# Tuning a nanobody against an Hpt domain

The starting design is a nanobody modelled against an Hpt domain-containing protein from a Xanthomonadales bacterium.

Target sequence: MSTDQALLELYFESLANRRGELQRGWDELRTGVGDEATVQRIKNHLHQLAGSAGAYGFAGLGDAARTLELVCADWLGAESAARDDVDRFSRRSQGDFDELDYQLEFVLQRAASA

Starting nanobody: QVQLVESGGGLAKPGGSLRLSCVATGTISNINFMGWYRQAPGKDRELVAEIMSVGIKRYADSVKGRFTISRDDAKNAVYLQMSDLKSEDTAVYYCNIVILRVPRGRQRFYDYWGQGTRVTVSS

Computed backbone of the complex, before any changes:
């Protein structure tokens, strides 16, 4: 039928996979298991979300991804003596992650209604 | 406050056509999705077609090639052209829109639904 619909549905599948990766990474931070590499992986996923969501009209998702991306970038750019432990970082940033997850949940619930 | 007014439903014979219209009124901005869902007796509500603000359209497999969705942003309206109607298309059709608002600095999605317009396809 439509090439645009097929591309949209592939995008939805990629969002579902990315949400899973983001949730796993965030859980590692909350439990204190994660490290700098964990934050970098999360940031990379957020960068991709922020760059792509607008093309599909998901400005809220893009904004939430950018916000948390900048939070991650600030943590990664701090000298190691000035960095929070990852579990403390995740606690003070939990509101930004929750907003991102709200936006992902909305889009993925919409995708599933077909 | 947002209200949706649907029209265009009714009786059709198999192979016939109907055009559904839905106009949104009230404080309307940033409509992210516009679309049509349907619910037959005893079944769950299902997506029929939707059109996004960026113009991407999505159709249920059962209506692809027979139904066409369009939107008119100047009128805040969405239309469903239904062709080659079948008995399984019999349902109440609901207009849906999703508006993005920013209450207290957080972006939130708000669903609004019409009251429904009945489509009956029978010989």
């Amino acid at each position: 039928m439509s090439t645009d619909q097929a591309l949209l549905e592939l995008y939805f599948e990629s969002l579902a996979n990315r949400r899973g990766e983001l949730q796993r990474g965030w859980d590692e931070l909350r439990t204190g298991v994660g490290d700098e590499a964990t934050v970098q992986r999360i940031k990379n996923h957020l960068h991709q979300l922020a760059g792509s969501a607008g093309a599909y009209g998901f400005a809220g998702l893009g904004d939430a991804a950018r916000t948390l991306e900048l939070v991650c970038a600030d943590w990664l750019g701090a000298e190691s003596a000035a960095r929070d432990d990852v579990d403390r970082f995740s606690r003070r940033s939990q509101g930004d992650f929750d907003e991102l997850d709200y936006q992902l949940e909305f889009v993925l619930q919409r995708a599933a209604s077909a | 406050q947002v209200q949706l007014v649907e029209s265009g439903g009714g009786l059709a014979k198999p192979g016939g056509s109907l055009r559904l219209s839905c106009v949104a009124t009230g404080t309307i901005s940033n409509i992210n999705f516009m679309g049509w869902y349907r619910q037959a007796p005893g079944k769950d509500r299902e997506l029929v077609a939707e059109i996004m603000s960026v113009g991407i359209k999505r159709y249920a497999d059962s209506v692809k090639g027979r139904f066409t969705i369009s939107r008119d942003d100047a009128k805040n309206a969405v239309y469903l052209q239904m062709s080659d109607l079948k008995s399984e298309d019999t349902a109440v059709y609901y207009c849906n829109i999703v508006i993005l608002r920013v209450p207290r600095g957080r972006q939130r999605f708000y669903d609004y639904w019409g009251q429904g317009t009945r489509v009956t396809v029978s010989s």

Its CDR2 loop lies against the target's Leu8, Tyr56 and Phe58, while CDR3 follows the helix carrying the target's Glu99, Tyr102 and Phe106. The binder's Glu50, Asn96 and Asp111 surround the target's Arg110. Numbering runs sequentially along each chain, without an antibody scheme.

Every structure and binding effect here is computed, not measured. Each design is made from, and compared with, the best so far, called the template.

## 1. Met52Leu

Does Met52Leu in CDR2 compromise recognition of the target?

Result: No, predicted recognition improves. Leucine keeps methionine's contacts with the target's Leu8 and Phe58 but gives up Tyr56, while the binder's Arg58 gains the target's Phe12. A less flexible hydrophobic side chain may suit this patch. This design becomes the template.

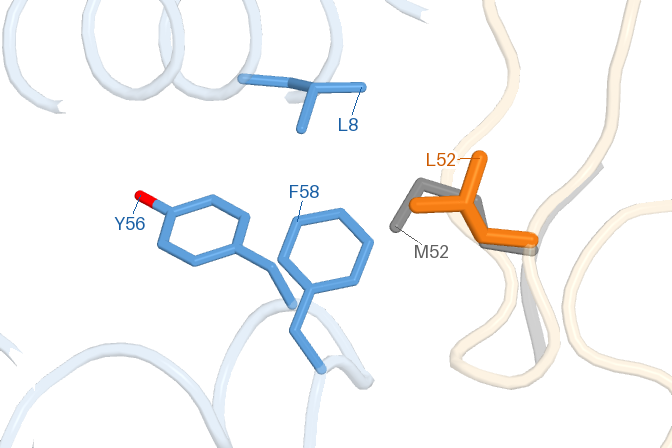
Met52Leu beside the target's Leu8, Tyr56 and Phe58, with the old side chain gray, the new one orange and target residues blue. Only one of the repeated predictions is pictured each time, with dashes for its possible hydrogen bonds; the text follows the consensus of the predictions, so the two can differ.

## 2. Phe33Tyr

True or false: Phe33Tyr in CDR1 makes the nanobody a weaker binder.

Result: True, it is predicted to be far weaker. Phenylalanine nestles against the target's Phe58, Phe106 and Arg110; with tyrosine, no reliable complex emerges. The added hydroxyl may lack room or a hydrogen-bond partner. The template stays.

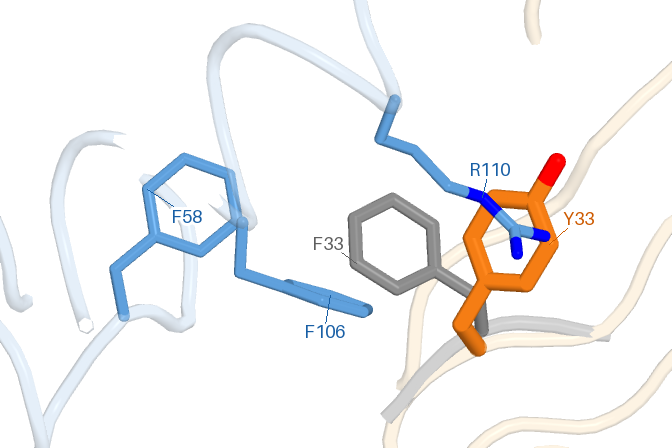
Phe33Tyr, overlaid on the template's pose, with the target's Phe58, Phe106 and Arg110.

## 3. Asn96Lys

Indicate whether Asn96Lys in CDR3 raises, lowers or preserves binding.

Result: It lowers predicted binding. Asparagine hydrogen-bonds to the target's Arg110, whereas lysine puts a positive charge beside it, probably causing repulsion. The binder's Arg58 also loses its hydrogen bond to the target's Ala111 backbone. Asn96 remains.

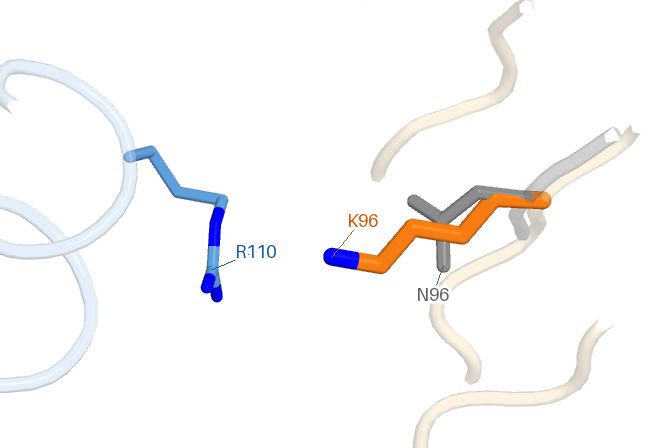
Asn96Lys beside the target's Arg110.

## 4. Leu52Gln

Does Leu52Gln in CDR2 compromise recognition?

Result: Yes, predicted recognition suffers badly. Leucine rests against the target's Leu8 and Phe58, and the glutamine design cannot be placed with confidence. Since methionine also fits here, the likely problem is burying a polar amide among hydrophobic neighbours. Leu52 stays.

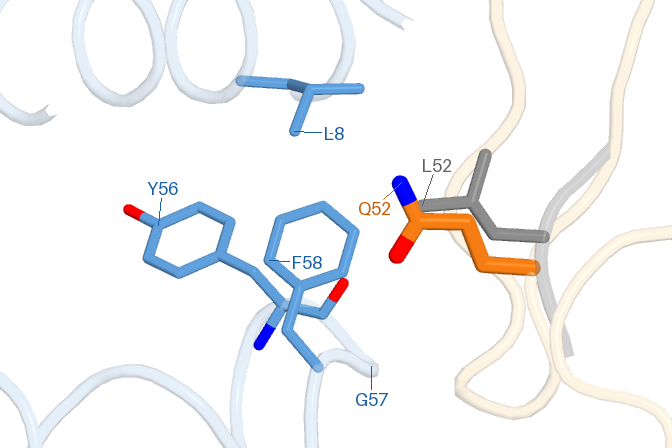
Leu52Gln with the target's Leu8, Tyr56, Gly57 and Phe58.

## 5. Arg58Ser

True or false: Arg58Ser in CDR2 weakens binding.

Result: True, predicted binding falls sharply. Arginine lies along the target's Gln5, Glu9 and Phe12 and hydrogen-bonds to the backbone of its Arg110 and Ala111, bridging both ends of the target chain. Serine is presumably too short for this, and the pose becomes uncertain. The template holds.

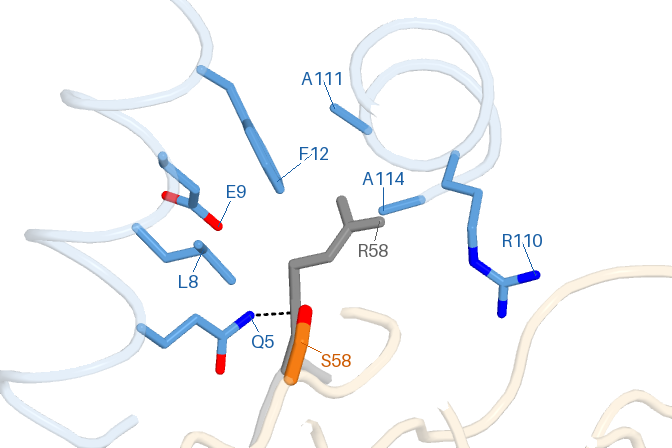
Arg58Ser with target residues including Gln5, Glu9, Phe12, Arg110 and Ala111.

## 6. Arg58Asn+Asp111Trp

Does Arg58Asn+Asp111Trp, in CDR2 and CDR3, raise, lower or preserve binding?

Result: It greatly lowers predicted binding. Asparagine lacks arginine's reach, and tryptophan cannot reproduce Asp111's salt bridge to the target's Arg110. No dependable pose appears, and either replacement could be responsible. Neither is kept.

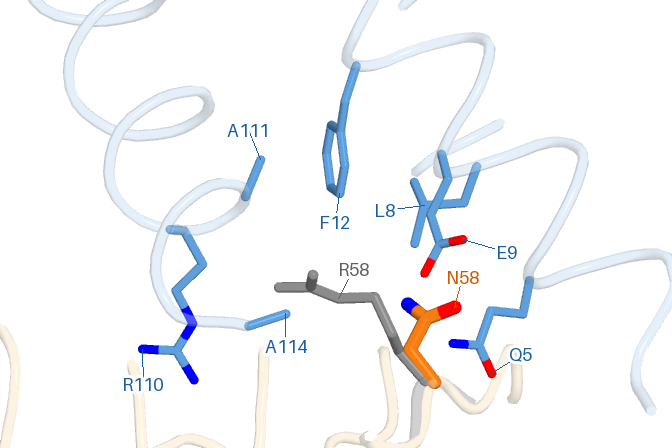
Arg58Asn, overlaid on the template's pose, with target residues including Gln5, Phe12, Arg110 and Ala111.

## 7. Phe33Val

Does Phe33Val in CDR1 compromise recognition?

Result: Yes, severely, in the prediction. Valine still meets the target's Arg110 but not its Phe58 or Phe106. The binder's Leu52 loses the target's Leu8, and Asn96 loses its hydrogen bond, although Val54 gains the target's Gly57. Taken with tyrosine, this suggests a site closely fitted to phenylalanine, which stays.

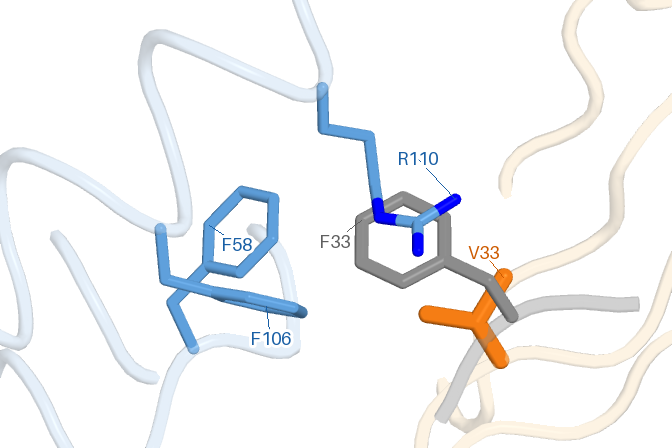
Phe33Val with the target's Phe58, Phe106 and Arg110.

## 8. Phe109Glu

True or false: Phe109Glu in CDR3 makes a weaker binder.

Result: True, it is predicted to be weaker. Phenylalanine covers the target's Tyr102, Gln103 and Phe106, and its backbone hydrogen-bonds to Tyr102. Glutamate keeps Phe106 and hydrogen-bonds to Gln103 but loses Tyr102, and the binder's Phe33 also parts from Phe106. The new bond apparently cannot repay the lost aromatic packing. The template is unchanged.

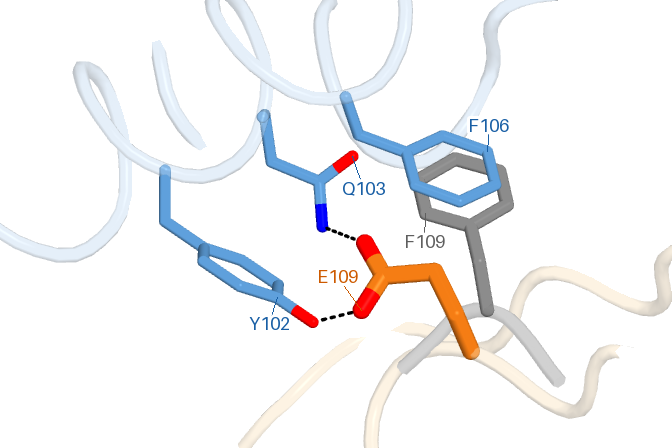
Phe109Glu with the target's Tyr102, Gln103 and Phe106.

## 9. Arg101Gly+Val102Ser

Indicate whether Arg101Gly+Val102Ser in CDR3 raises, lowers or preserves binding.

Result: It raises predicted binding. Neither position steadily contacts the target, before or after. The binder's Arg58 gains the target's Leu8, while its Gln107 loses hydrogen bonds to the target's Gly60 and Gln103. These contacts do not explain the gain; smaller residues may let the loop settle differently. Neither replacement can be credited alone, and both enter the template.

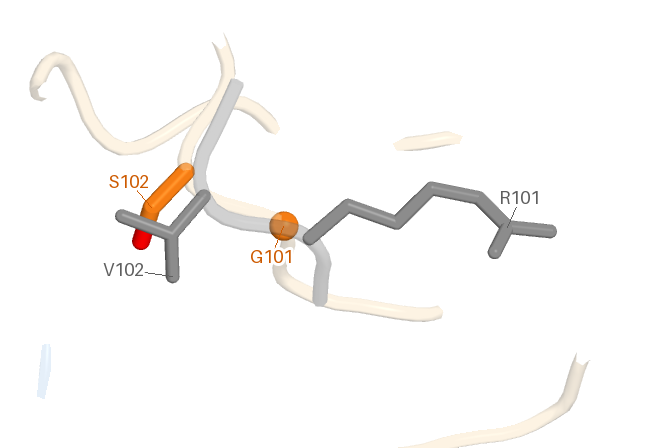
Arg101Gly+Val102Ser, with no target residue close enough to draw.

## 10. Arg58Gly+Arg106Pro

Does Arg58Gly+Arg106Pro, in CDR2 and CDR3, compromise recognition?

Result: Yes, predicted recognition drops steeply. Glycine removes the bridging side chain, while proline removes Arg106's salt bridge to the target's Glu99 and constrains the backbone. The complex is no longer convincingly modelled. Losing Arg58 could suffice, as serine suggested, so proline's own effect is unknown. Both are discarded.

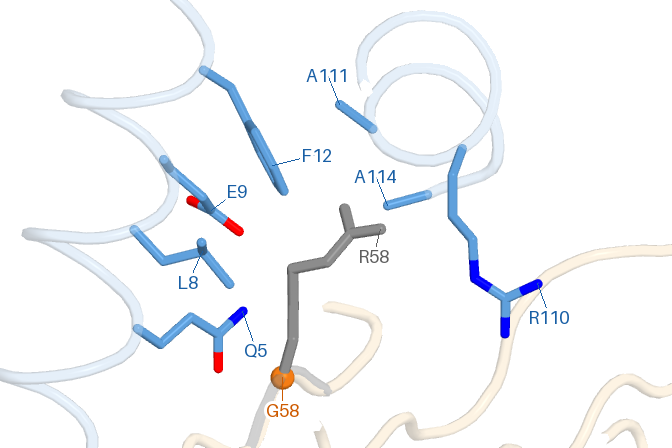
Arg58Gly, overlaid on the template's pose, with target residues including Gln5, Leu8, Phe12, Arg110 and Ala111.

## 11. Lys57Ile

True or false: Lys57Ile in CDR2 weakens binding.

Result: True, and the predicted loss is large. Lysine only brushes the target's Gln5, and isoleucine only brushes its Ser2 and Gln5. The binder's neighbouring Arg58 loses the target's Leu8, but such small contact changes leave the size of the drop unexplained. Lys57 stays.

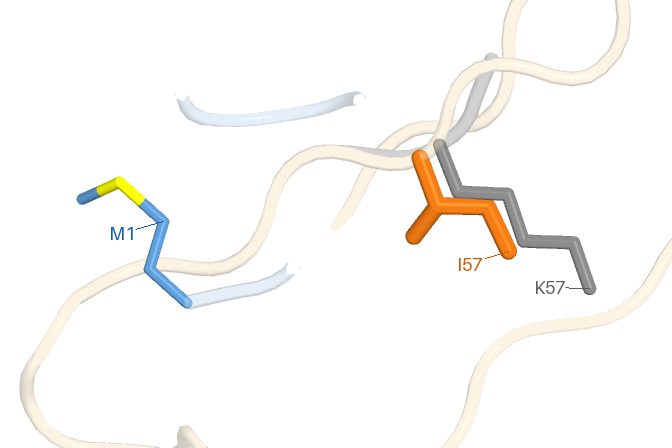
Lys57Ile near the target's Met1.

## 12. Val98Asp

Does Val98Asp in CDR3 raise, lower or preserve binding?

Result: It lowers predicted binding substantially. Valine leans on the target's Phe106, and aspartate yields no trustworthy pose. A carboxylate probably pays heavily for shedding water against that ring, even with the target's Arg110 nearby. Val98 remains.

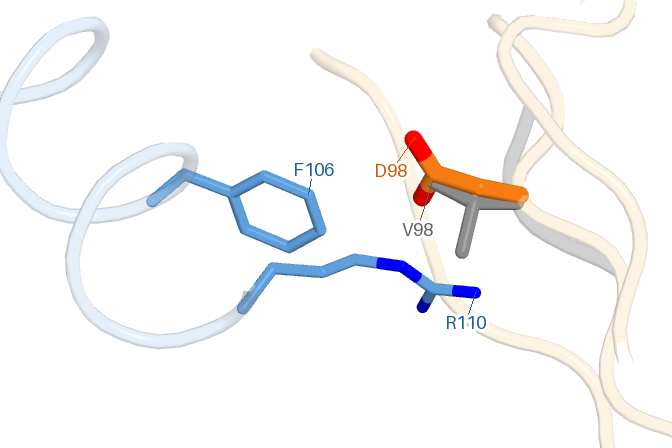
Val98Asp, overlaid on the template's pose, with the target's Phe106 and Arg110.

## 13. Ile56Leu

Does Ile56Leu in CDR2 compromise recognition?

Result: Yes, predicted recognition is compromised. Both isomers contact the target's Asp4, Leu8 and Tyr56, so the partners do not explain the difference. Isoleucine's branch near the backbone may fit better or steady the loop. The template keeps it.

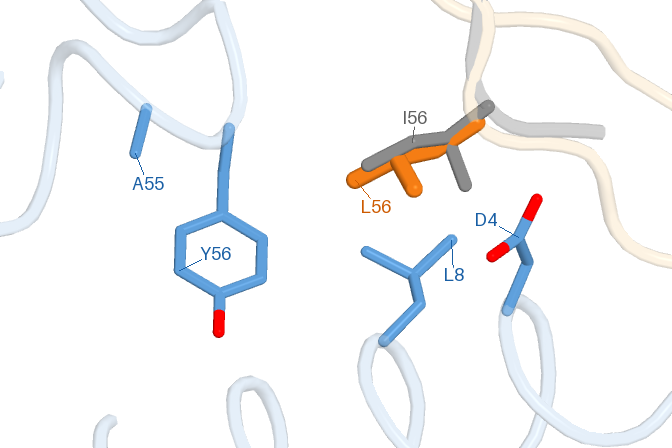
Ile56Leu with the target's Asp4, Leu8, Ala55 and Tyr56.

## 14. Val54Trp+Arg108Trp

True or false: Val54Trp+Arg108Trp, in CDR2 and CDR3, makes a weaker binder.

Result: True, it is computed to be much weaker. Val54 sits against the target's Tyr56 and Gly57, while Arg108 forms a salt bridge with its Glu99 and lies on its Tyr102. With both tryptophans, the placement is unresolved. Crowding, the lost charge or both may be responsible. Neither replacement is kept.

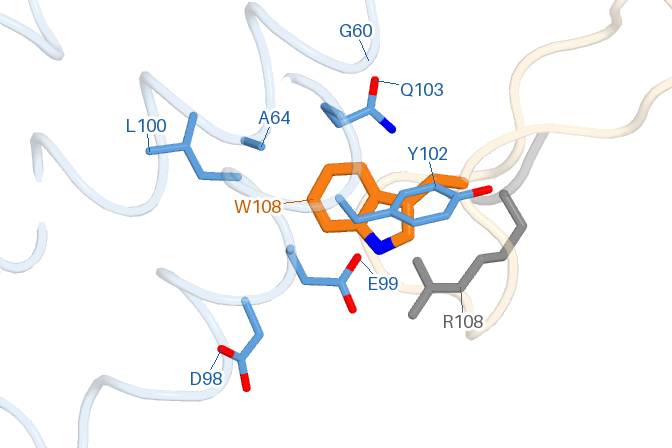
Arg108Trp, overlaid on the template's pose, with target residues including Glu99, Tyr102 and Gln103.

## 15. Asn32Gln

Indicate whether Asn32Gln in CDR1 raises, lowers or preserves binding.

Result: It raises predicted binding. Asparagine hydrogen-bonds to the target's Gly57 backbone, whereas the longer glutamine only grazes its Gly57, Phe58 and Ala59. The binder's framework Tyr37 gains contact with the target's Arg110, so the benefit may come indirectly from a shift in seating. This design becomes the template.

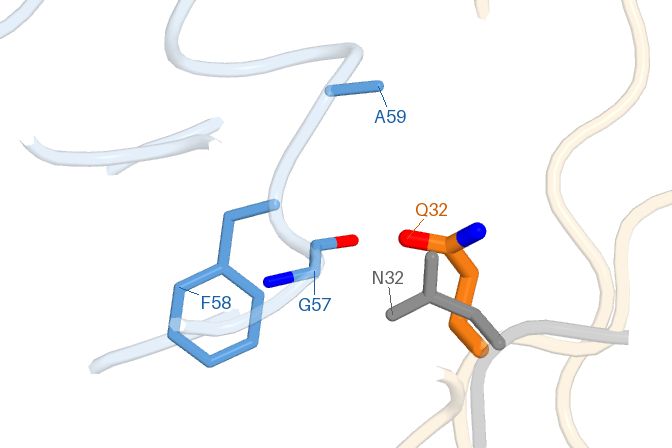
Asn32Gln with the target's Gly57, Phe58 and Ala59.

## 16. Phe33Asp+Asp111Ile

Does Phe33Asp+Asp111Ile, in CDR1 and CDR3, compromise recognition?

Result: Yes, predicted recognition is heavily compromised. Aspartate puts a charge where a ring met the target's Phe58 and Phe106, and isoleucine removes a salt bridge to its Arg110. No credible pose is found. Binder position 33 has already proved sensitive, but the two effects cannot be separated. The template stands.

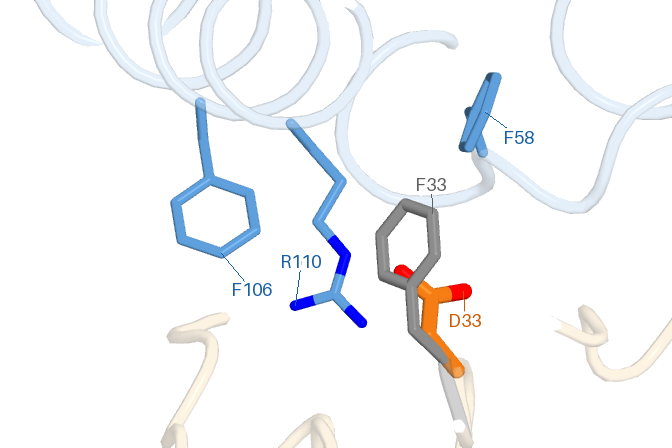
Phe33Asp, overlaid on the template's pose, with the target's Phe58, Phe106 and Arg110.

## What this target wants

The best design carries Asn32Gln+Met52Leu+Arg101Gly+Val102Ser. It has a confidently modelled interface and is predicted to bind far better than the start.

Final nanobody: QVQLVESGGGLAKPGGSLRLSCVATGTISNIQFMGWYRQAPGKDRELVAEILSVGIKRYADSVKGRFTISRDDAKNAVYLQMSDLKSEDTAVYYCNIVILGSPRGRQRFYDYWGQGTRVTVSS

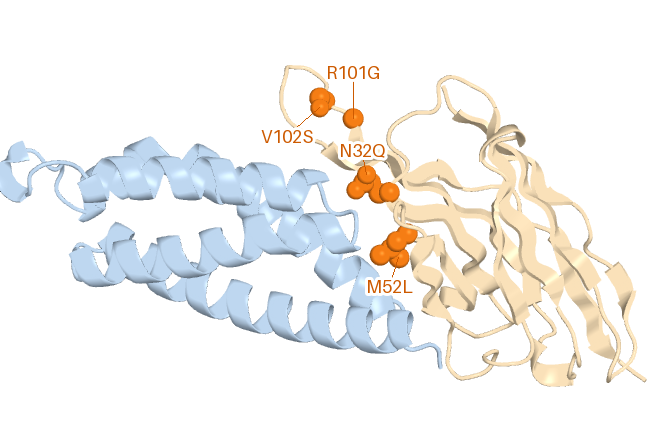
The final complex, with the target pale blue, the binder pale orange and the side chains that differ from the start as orange spheres.

The predictions favor a closely fitted hydrophobic centre. The binder's Phe33, Val98 and Phe109 cover the target's Phe106, Phe33 and Leu52 meet its Phe58, and Leu52 and Ile56 meet its Leu8.

Around that centre, they favor a long arginine at binder position 58, reaching the target's Gln5, Glu9, Phe12 and the backbone of its Arg110 and Ala111, and neutral Asn96 beside the target's Arg110. Salt bridges join the binder's Glu50 and Asp111 to the target's Arg110, and the binder's Arg106 and Arg108 to its Glu99, though none is tested alone. Away from the centre, the binder does better with Gln32 and the Gly101 and Ser102 pair, and with Lys57 retained.

The predictions argue against polar or charged groups in the hydrophobic centre, a positive charge at binder position 96, shortening Arg58, and even modest changes to the shape of Phe33 or Ile56.